# Reading a nanobody interface with DivIB

The target is the POTRA domain of DivIB, a cell division protein from Lactobacillus delbrueckii subsp. bulgaricus. The site combines a helical surface, neighbouring acidic loops and a stretch of strand.

Target sequence: ADVSTVRVLGADDLDGKSMVEVAQIKASDKVVDALRGQKKISKKLAAKYPEVASVTLSVKGLNTLNMQVHER

Starting nanobody: QVQLVESGGGMVQPGGSLRLSCAASGFRFEYFSMSWVRRAPGKGPEWVSTITGTVGETSYADSVKGRFTISRDNAKNTLYLQMNSLKPEDTALYYCARHSNVHGDPTFSHWGQGTQVTVSS

The two are predicted to dock like this:
């Protein structure tokens, strides 16, 4: 299913809309394809946001990605 | 506490220009997507423009494309809207709004009080 919602967990000061852009997750992407790219996505986010050590992706429902942020 | 304070509104003749500002405090401004939303007399809110946080990509309602420019200065925690070639139809209360931090959620989590723009001859 296509990615329609992205929630950020573990960090109140991060914006999921901006993180989706940094991670280059597009509306046409499938949820499973985003999960397969987790390592690249985590590296992009950690490079952009100093407080982010890594990000773990998981799926909720059909069209929602959870981004679990692990802070430094 | 999140605060958004708009300024720069006023009365202007058709064809004129105004620059709106929104002073933000209480959050990491540079991380959040921000929008301008306007409310004309007797009408519901109308989205005008958005600028994303980290990347800074912009988008505009069709009614304002080519005339309005959204920008931000993250060092000053300030959002701007440059409005050129103003028309009477642009008369409205203009709000600065911070987006929800959930991608895919079209709602805004915080709003300012608005600044009035009046375009009349």
């Amino acid at each position: 299913a296509d990615v329609s919602t992205v929630r950020v967990l573990g960090a109140d000061d991060l914006d999921g809309k901006s993180m989706v852009e940094v991670a280059q997750i597009k509306a046409s992407d499938k949820v499973v394809d985003a999960l397969r790219g987790q390592k690249k996505i985590s590296k992009k986010l950690a490079a952009k946001y100093p407080e982010v050590a890594s990000v773990t992706l998981s799926v909720k429902g059909l069209n929602t990605l959870n981004m679990q942020v692990h802070e430094r | 506490q999140v605060q958004l304070v708009e300024s720069g509104g006023g009365m202007v003749q058709p064809g004129g220009s105004l620059r709106l500002s929104c002073a933000a405090s209480g959050f990491r401004f540079e991380y959040f997507s921000m929008s301008w939303v306007r409310r004309a007399p007797g009408k519901g809110p109308e989205w005008v423009s958005t600028i994303t946080g980290t990347v800074g990509e912009t988008s505009y309602a069709d009614s304002v494309k080519g005339r309005f420019t959204i920008s931000r200065d993250n060092a000053k925690n300030t959002l701007y809207l440059q409005m050129n070639s103003l028309k009477p139809e642009d008369t409205a209360l203009y709000y600065c709004a911070r987006h929800s931090n959930v991608h895919g959620d079209p709602t805004f989590s915080h709003w300012g009080q608005g600044t009035q723009v009046t375009v009349s001859s």

Numbering is sequential along each chain and follows no antibody scheme. All structures and outcomes here are computed, not measured, and may be mistaken.

The binder starts with all three recognition loops engaged. CDR1 meets target Asp15 and Glu51, CDR2 lies against target Glu21 and Tyr49, and CDR3 reaches target Val6 and Lys17. Every substitution is in the binder, and each variant is compared with the reference, the best design so far.

## Aspartate 105 to glutamine

What happens when this CDR3 residue gives up its charge?

Prediction: The variant underperforms in silico. Asp105 has a backbone-mediated hydrogen bond with target Lys17, while the glutamine variant cannot be placed reliably. A negative charge near that lysine may help.

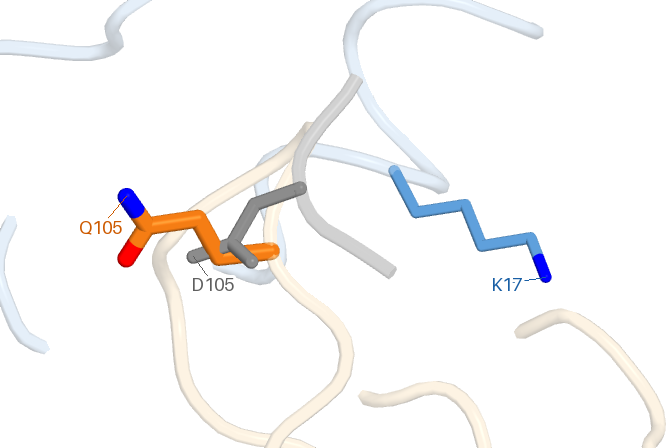
Aspartate 105 (gray) to glutamine (orange), with target Lys17 (blue). Each close-up shows one of several predicted models, with close polar atoms joined by dashes; the text goes by what most predictions agree on, which may be fewer bonds.

## Serine 33 to arginine, histidine 103 to isoleucine

How does a long cation in CDR1 fare alongside a branched hydrocarbon in CDR3?

Prediction: Together they are predicted to weaken binding. Ser33 hydrogen-bonds to target Asp15, and His103 pairs backbones with target Val6. The variant has no dependable pose, and neither substitution can be blamed alone.

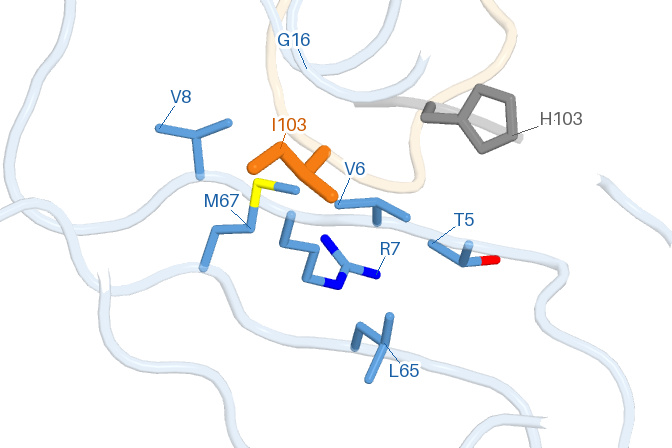
Histidine 103 to isoleucine, overlaid on the reference pose near target Thr5, Val6 and Arg7.

## Valine 55 to lysine, histidine 99 to tyrosine

What follows from a positive charge in CDR2 and a larger ring in CDR3?

Prediction: This pair underperforms in silico. Val55 rests against target Glu21, and His99 against target Lys17. Lysine could in principle pair with the glutamate, but no trustworthy arrangement emerges to support that.

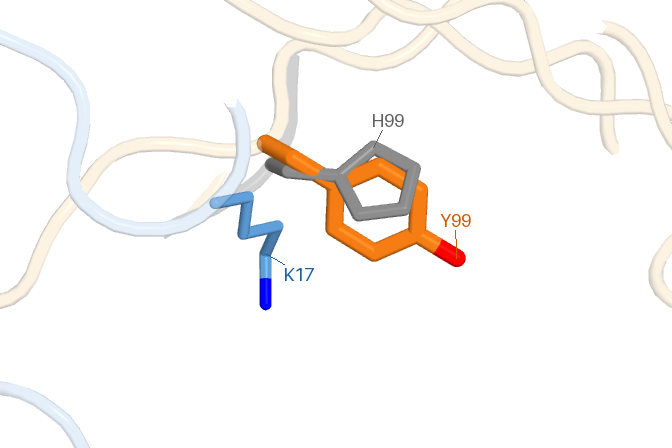
Histidine 99 to tyrosine, overlaid on the reference pose beside target Lys17.

## Glycine 53 to serine

Does a small side chain matter at this point in CDR2?

Prediction: Adding it is predicted to weaken binding. Gly53 hydrogen-bonds through its backbone to target Ser18, whereas the serine variant's placement is uncertain. This close approach may depend on glycine's small size or flexibility.

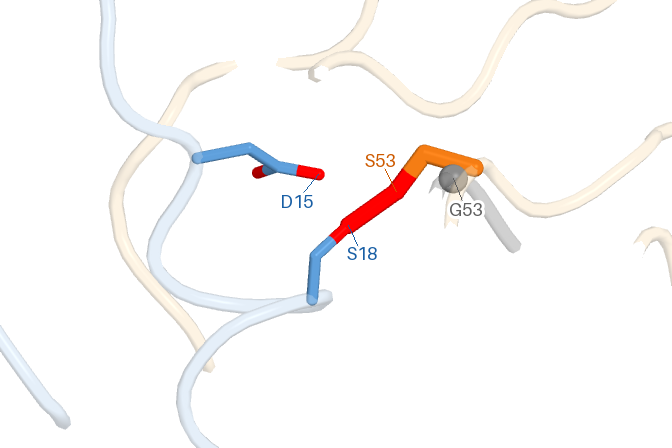
Glycine 53 to serine, with target Asp15 and Ser18.

## Tyrosine 31 to histidine, valine 55 to leucine

Suppose a CDR1 ring shrinks while a CDR2 side chain grows?

Prediction: The combination underperforms in silico. Tyr31 lies against target Leu14, Tyr49 and Glu51, and Val55 touches target Glu21. The new contacts are unresolved, and the two effects cannot be separated.

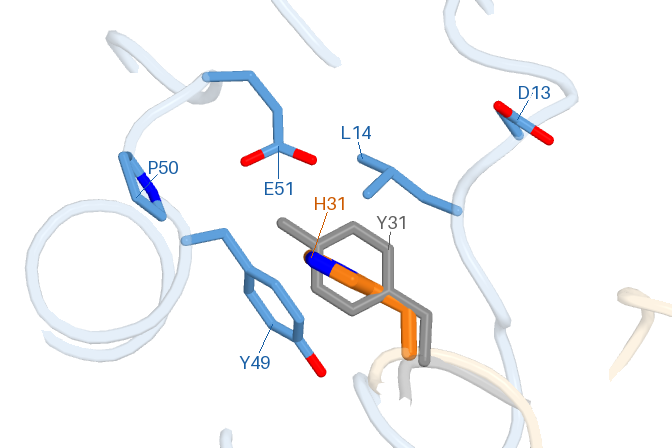
Tyrosine 31 to histidine, with target Leu14, Tyr49 and Glu51.

## Histidine 103 to tyrosine

What does a larger aromatic ring do beside the target's strand?

Prediction: It outperforms the start in silico, and this variant becomes the reference. Tyr103 keeps histidine's backbone pairing with target Val6 and its packing against Val6, Lys17 and Val20, while also reaching target Ser4 and Thr5. That wider coverage plausibly explains the gain. Elsewhere, binder Thr54 and His99 gain hydrogen bonds to target Ser18 and Lys17 respectively, while Thr52 loses target Glu21.

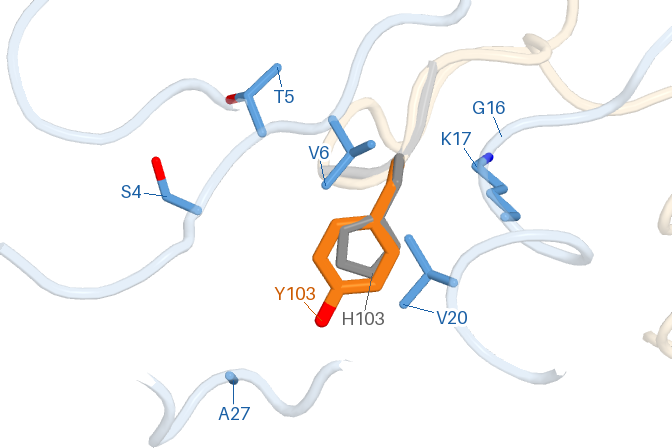
Histidine 103 to tyrosine, with target Ser4, Thr5, Val6, Lys17 and Val20.

## Tyrosine 31 to threonine

What if this CDR1 position keeps a hydroxyl but has no ring?

Prediction: Binding is predicted to weaken sharply. Besides its packing, Tyr31 hydrogen-bonds to target Glu51. The threonine variant finds no convincing pose, perhaps because so short a side chain cannot span target Leu14, Tyr49 and Glu51.

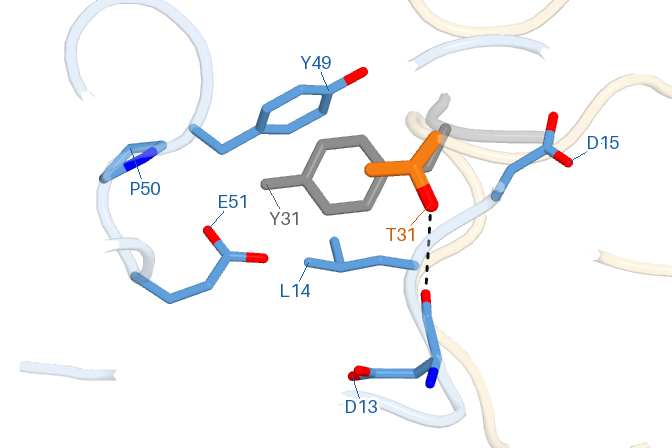
Tyrosine 31 to threonine, with target Leu14, Tyr49 and Glu51.

## Threonine 54 to phenylalanine, valine 102 to serine

How does the site receive a greasier CDR2 and a more polar CDR3?

Prediction: The variant underperforms badly in silico. In the reference, Thr54 hydrogen-bonds to target Ser18 and Val102 leans on target Arg7. Losing either the hydroxyl or the nonpolar surface could matter, but no reliable structure distinguishes them.

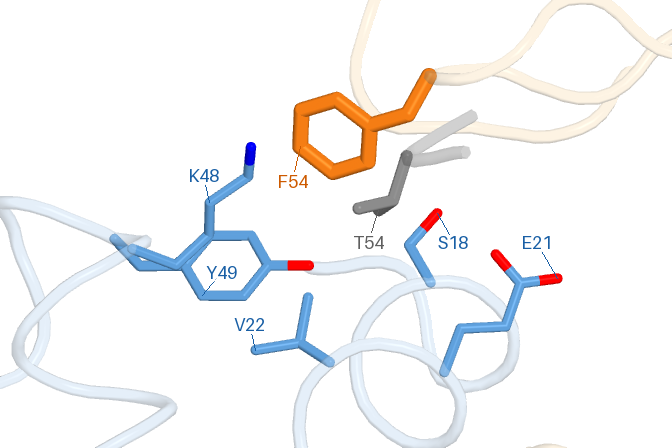
Threonine 54 to phenylalanine, with target Ser18, Val22 and Tyr49.

## Valine 102 to tyrosine

And if position 102 alone becomes aromatic?

Prediction: This is predicted to weaken binding greatly. Valine's contact with target Arg7 gives way to an undetermined pose. A bulky ring may fit poorly here, even though one suits the next position.

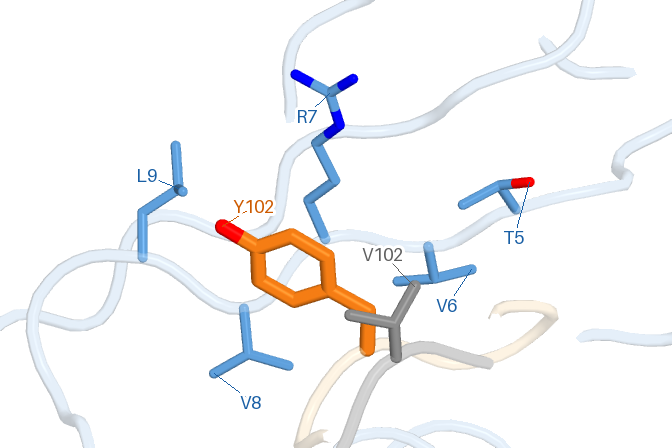
Valine 102 to tyrosine, along target Thr5 to Leu9.

## Tyrosine 103 to aspartate

What does an acid do here, close to target Lys17?

Prediction: It underperforms by a wide margin in silico. Tyr103 covers a partly nonpolar surface including target Val6 and Val20, and the aspartate variant has no settled placement. Burying a charge there probably costs more than the lysine repays.

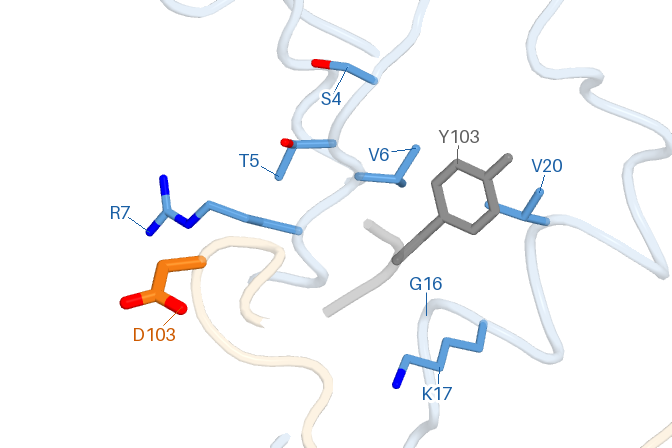
Tyrosine 103 to aspartate, overlaid on the reference pose near target Val6, Lys17 and Val20.

## Tyrosine 103 to valine

How about a compact hydrophobic residue instead?

Prediction: Valine is predicted to weaken binding severely. Tyrosine's contacts from target Ser4 to Val20 have no credible counterpart in this variant, suggesting that hydrophobicity alone is insufficient.

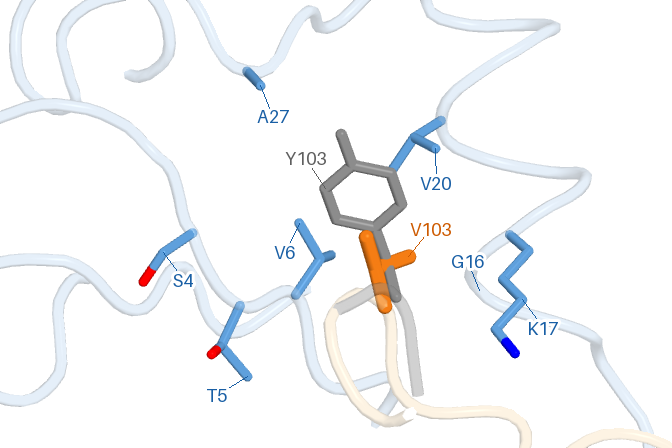
Tyrosine 103 to valine, with target Ser4, Val6 and Val20.

## Serine 33 to threonine

What difference does one methyl group make in CDR1?

Prediction: It is predicted to strengthen binding, and Thr33 joins Tyr103 in the reference. In the previous reference, Ser33 only grazes the target. Thr33 hydrogen-bonds to target Asp15 through both backbone and side chain, and presses against target Lys17.

Binder Thr52 and Gly53 recover their bonds to target Glu21 and Ser18, while the Thr54 and His99 bonds that arrived with Tyr103 disappear. The methyl may orient the hydroxyl and help seat CDR2.

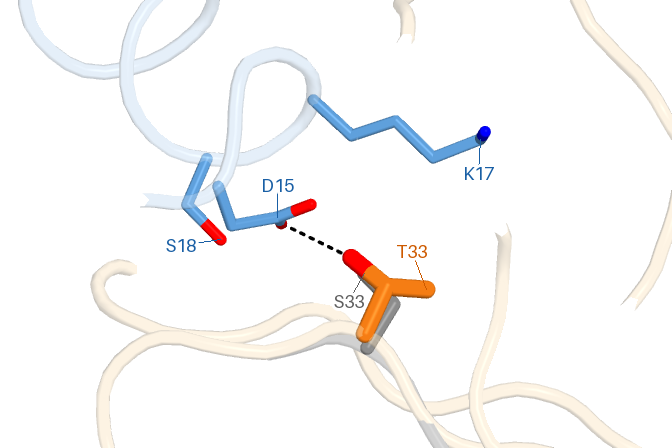
Serine 33 to threonine, with target Asp15, Lys17 and Ser18.

## Phenylalanine 32 to tyrosine

What comes of adding a hydroxyl to the neighbouring ring?

Prediction: The variant underperforms heavily in silico. Tyr32 retains phenylalanine's packing against target Asp13 and Asp15 and adds a hydrogen bond to the backbone of target Asp12. Binder Asn101 gains contact with Asp15, while Val102 loses its backbone bond to target Lys17. These modest shifts do not explain so large a drop.

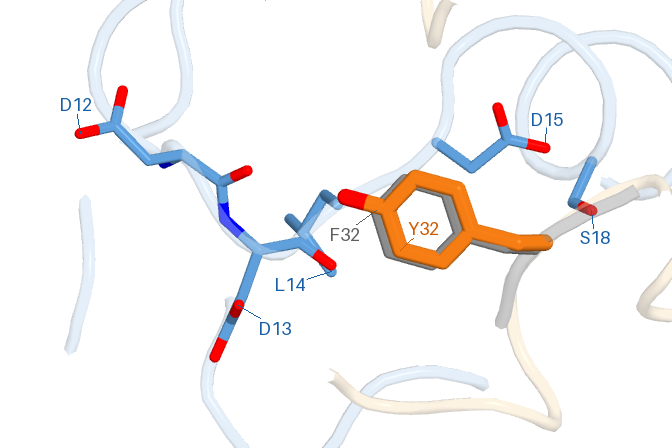
Phenylalanine 32 to tyrosine, with target Asp12, Asp13 and Asp15.

## Phenylalanine 32 to isoleucine

How does a branched side chain compare with that ring?

Prediction: The exchange is predicted to weaken binding markedly. Ile32 still touches target Asp15 but loses Asp13. Taken with the tyrosine result, this suggests that the loop prefers a flat ring without a hydroxyl.

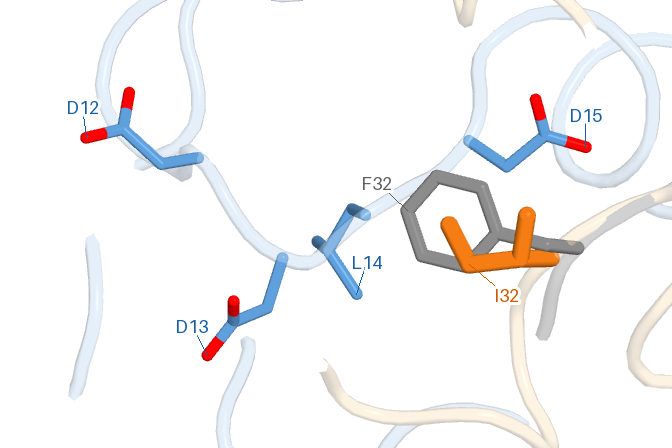
Phenylalanine 32 to isoleucine, with target Asp13 and Asp15.

## Threonine 52 to alanine, tyrosine 103 to alanine

What happens when both side chains become methyl groups?

Prediction: The pair underperforms in silico. Ala52 loses threonine's hold on target Glu21, and binder Gly53 and Thr54 also shed contacts. Ala103 gives up target Ser4 and Thr5 but keeps the Val6 backbone pairing and the remaining packing. The loss is milder than with valine at 103, so size alone cannot explain that position.

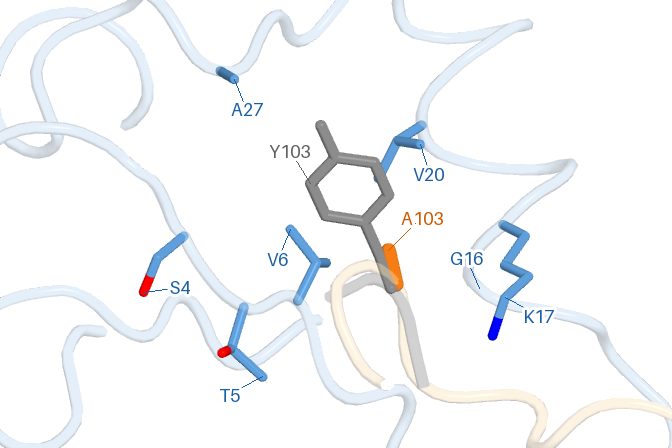
Tyrosine 103 to alanine, with target Ser4, Thr5 and Val6.

## Tyrosine 103 to leucine

Where does a longer aliphatic side chain fall?

Prediction: Leucine strongly underperforms in silico. Tyrosine bridges the target's strand and helix, whereas this variant cannot be positioned with confidence. The space may accept a flat ring or a tiny side chain more readily than a branched one.

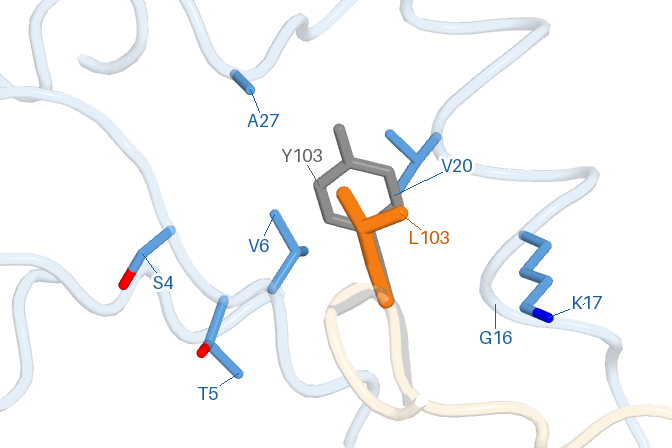
Tyrosine 103 to leucine, with target Val6, Lys17 and Val20.

## Threonine 33 to asparagine

How does an amide compare with a hydroxyl here?

Prediction: The amide is predicted to weaken binding substantially. Asn33 merely brushes target Asp15, Lys17 and Ser18, without threonine's hydrogen bonds. Binder Thr52 and Gly53 lose theirs too, supporting the idea that position 33 helps seat CDR2.

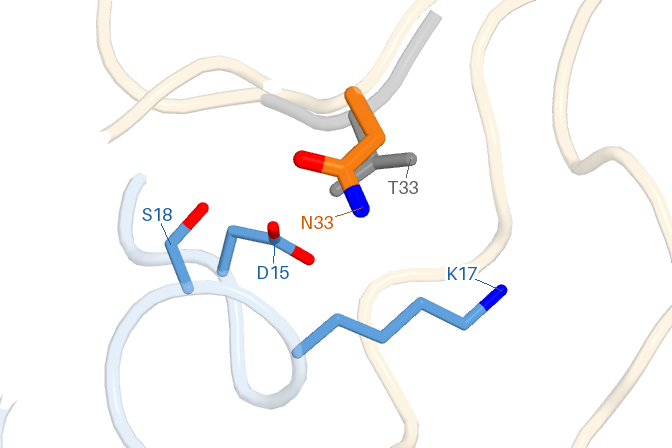
Threonine 33 to asparagine, with target Asp15, Lys17 and Ser18.

## Histidine 99 to tyrosine

What does this CDR3 substitution do on its own?

Prediction: In silico, it underperforms by a long way. Both rings lie against target Lys17, but with tyrosine, binder Thr52 and Gly53 lose their bonds to target Glu21 and Ser18. The larger ring may shift how the whole binder sits.

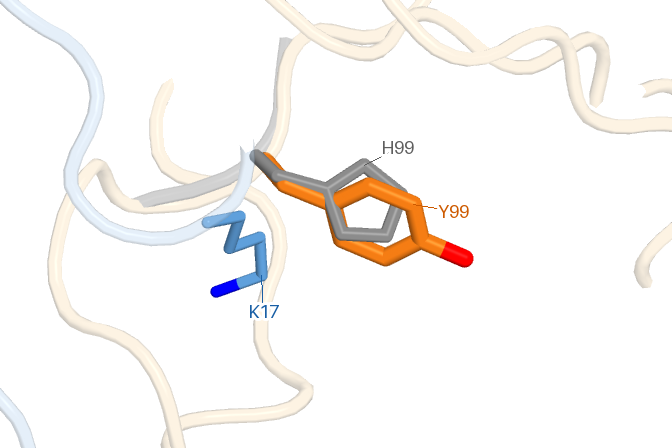
Histidine 99 to tyrosine, with target Lys17.

## Valine 55 to tyrosine, glutamate 57 to threonine

What if CDR2 takes on a ring and trades an acid for a hydroxyl?

Prediction: The variant outperforms the reference in silico, and both substitutions are kept. Val55 touches only target Glu21, while Tyr55 also reaches target Val22 and Lys48. Binder Glu57 holds a negative charge near Glu21, whereas Thr57 hydrogen-bonds to it. Broader packing and relief of repulsion may both contribute, but neither is isolated.

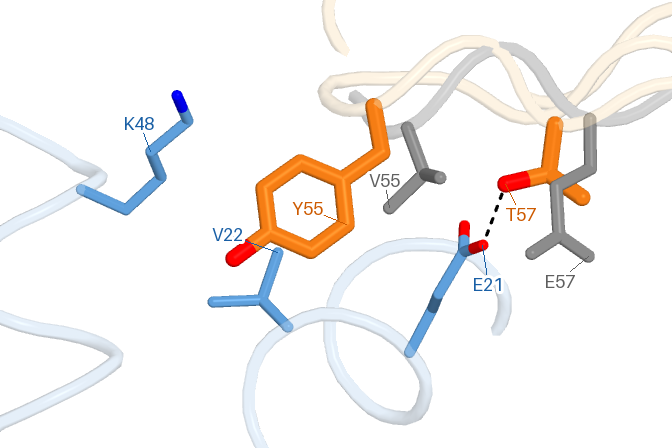
Valine 55 to tyrosine and glutamate 57 to threonine, with target Glu21, Val22 and Lys48.

## What this target asks of a binder

The best design carries Thr33, Tyr55, Thr57 and Tyr103. It far outperforms the start in silico, and its interface is modelled with confidence.

Final sequence: QVQLVESGGGMVQPGGSLRLSCAASGFRFEYFTMSWVRRAPGKGPEWVSTITGTYGTTSYADSVKGRFTISRDNAKNTLYLQMNSLKPEDTALYYCARHSNVYGDPTFSHWGQGTQVTVSS

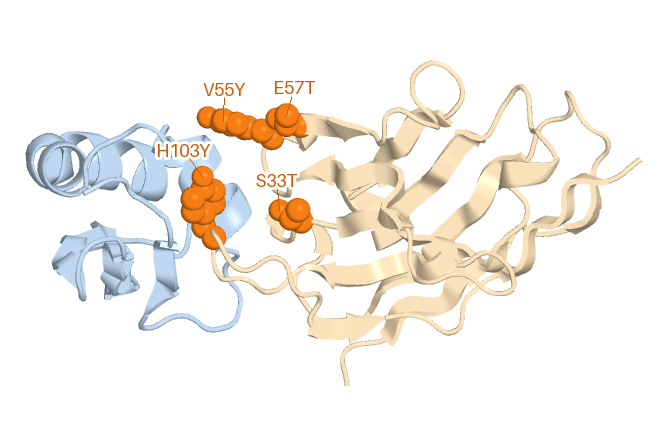
The whole final complex, with the target pale blue, the binder pale orange and side chains that differ from the start as orange spheres.

In CDR1, the predictions favor tyrosine at 31 across target Leu14, Tyr49 and Glu51, phenylalanine at 32 along the acidic loop, and threonine at 33 to bond with target Asp15. In CDR2, they favor glycine at 53 and, on evidence from paired substitutions, tyrosine at 55 with small hydroxyl residues at 52 and 57 around target Glu21. In CDR3, they favor tyrosine at 103 between strand and helix, compact valine at 102, and His99 and Asp105 beside target Lys17.

They argue against acidic or branched aliphatic residues at 103, extra bulk at 53, 99 or 102, removing the rings at 31 or 32, and probably a negative charge facing target Glu21. An added hydrogen bond, as with binder Tyr32, is no guarantee of stronger predicted binding, so each side chain is best judged by how the whole interface responds.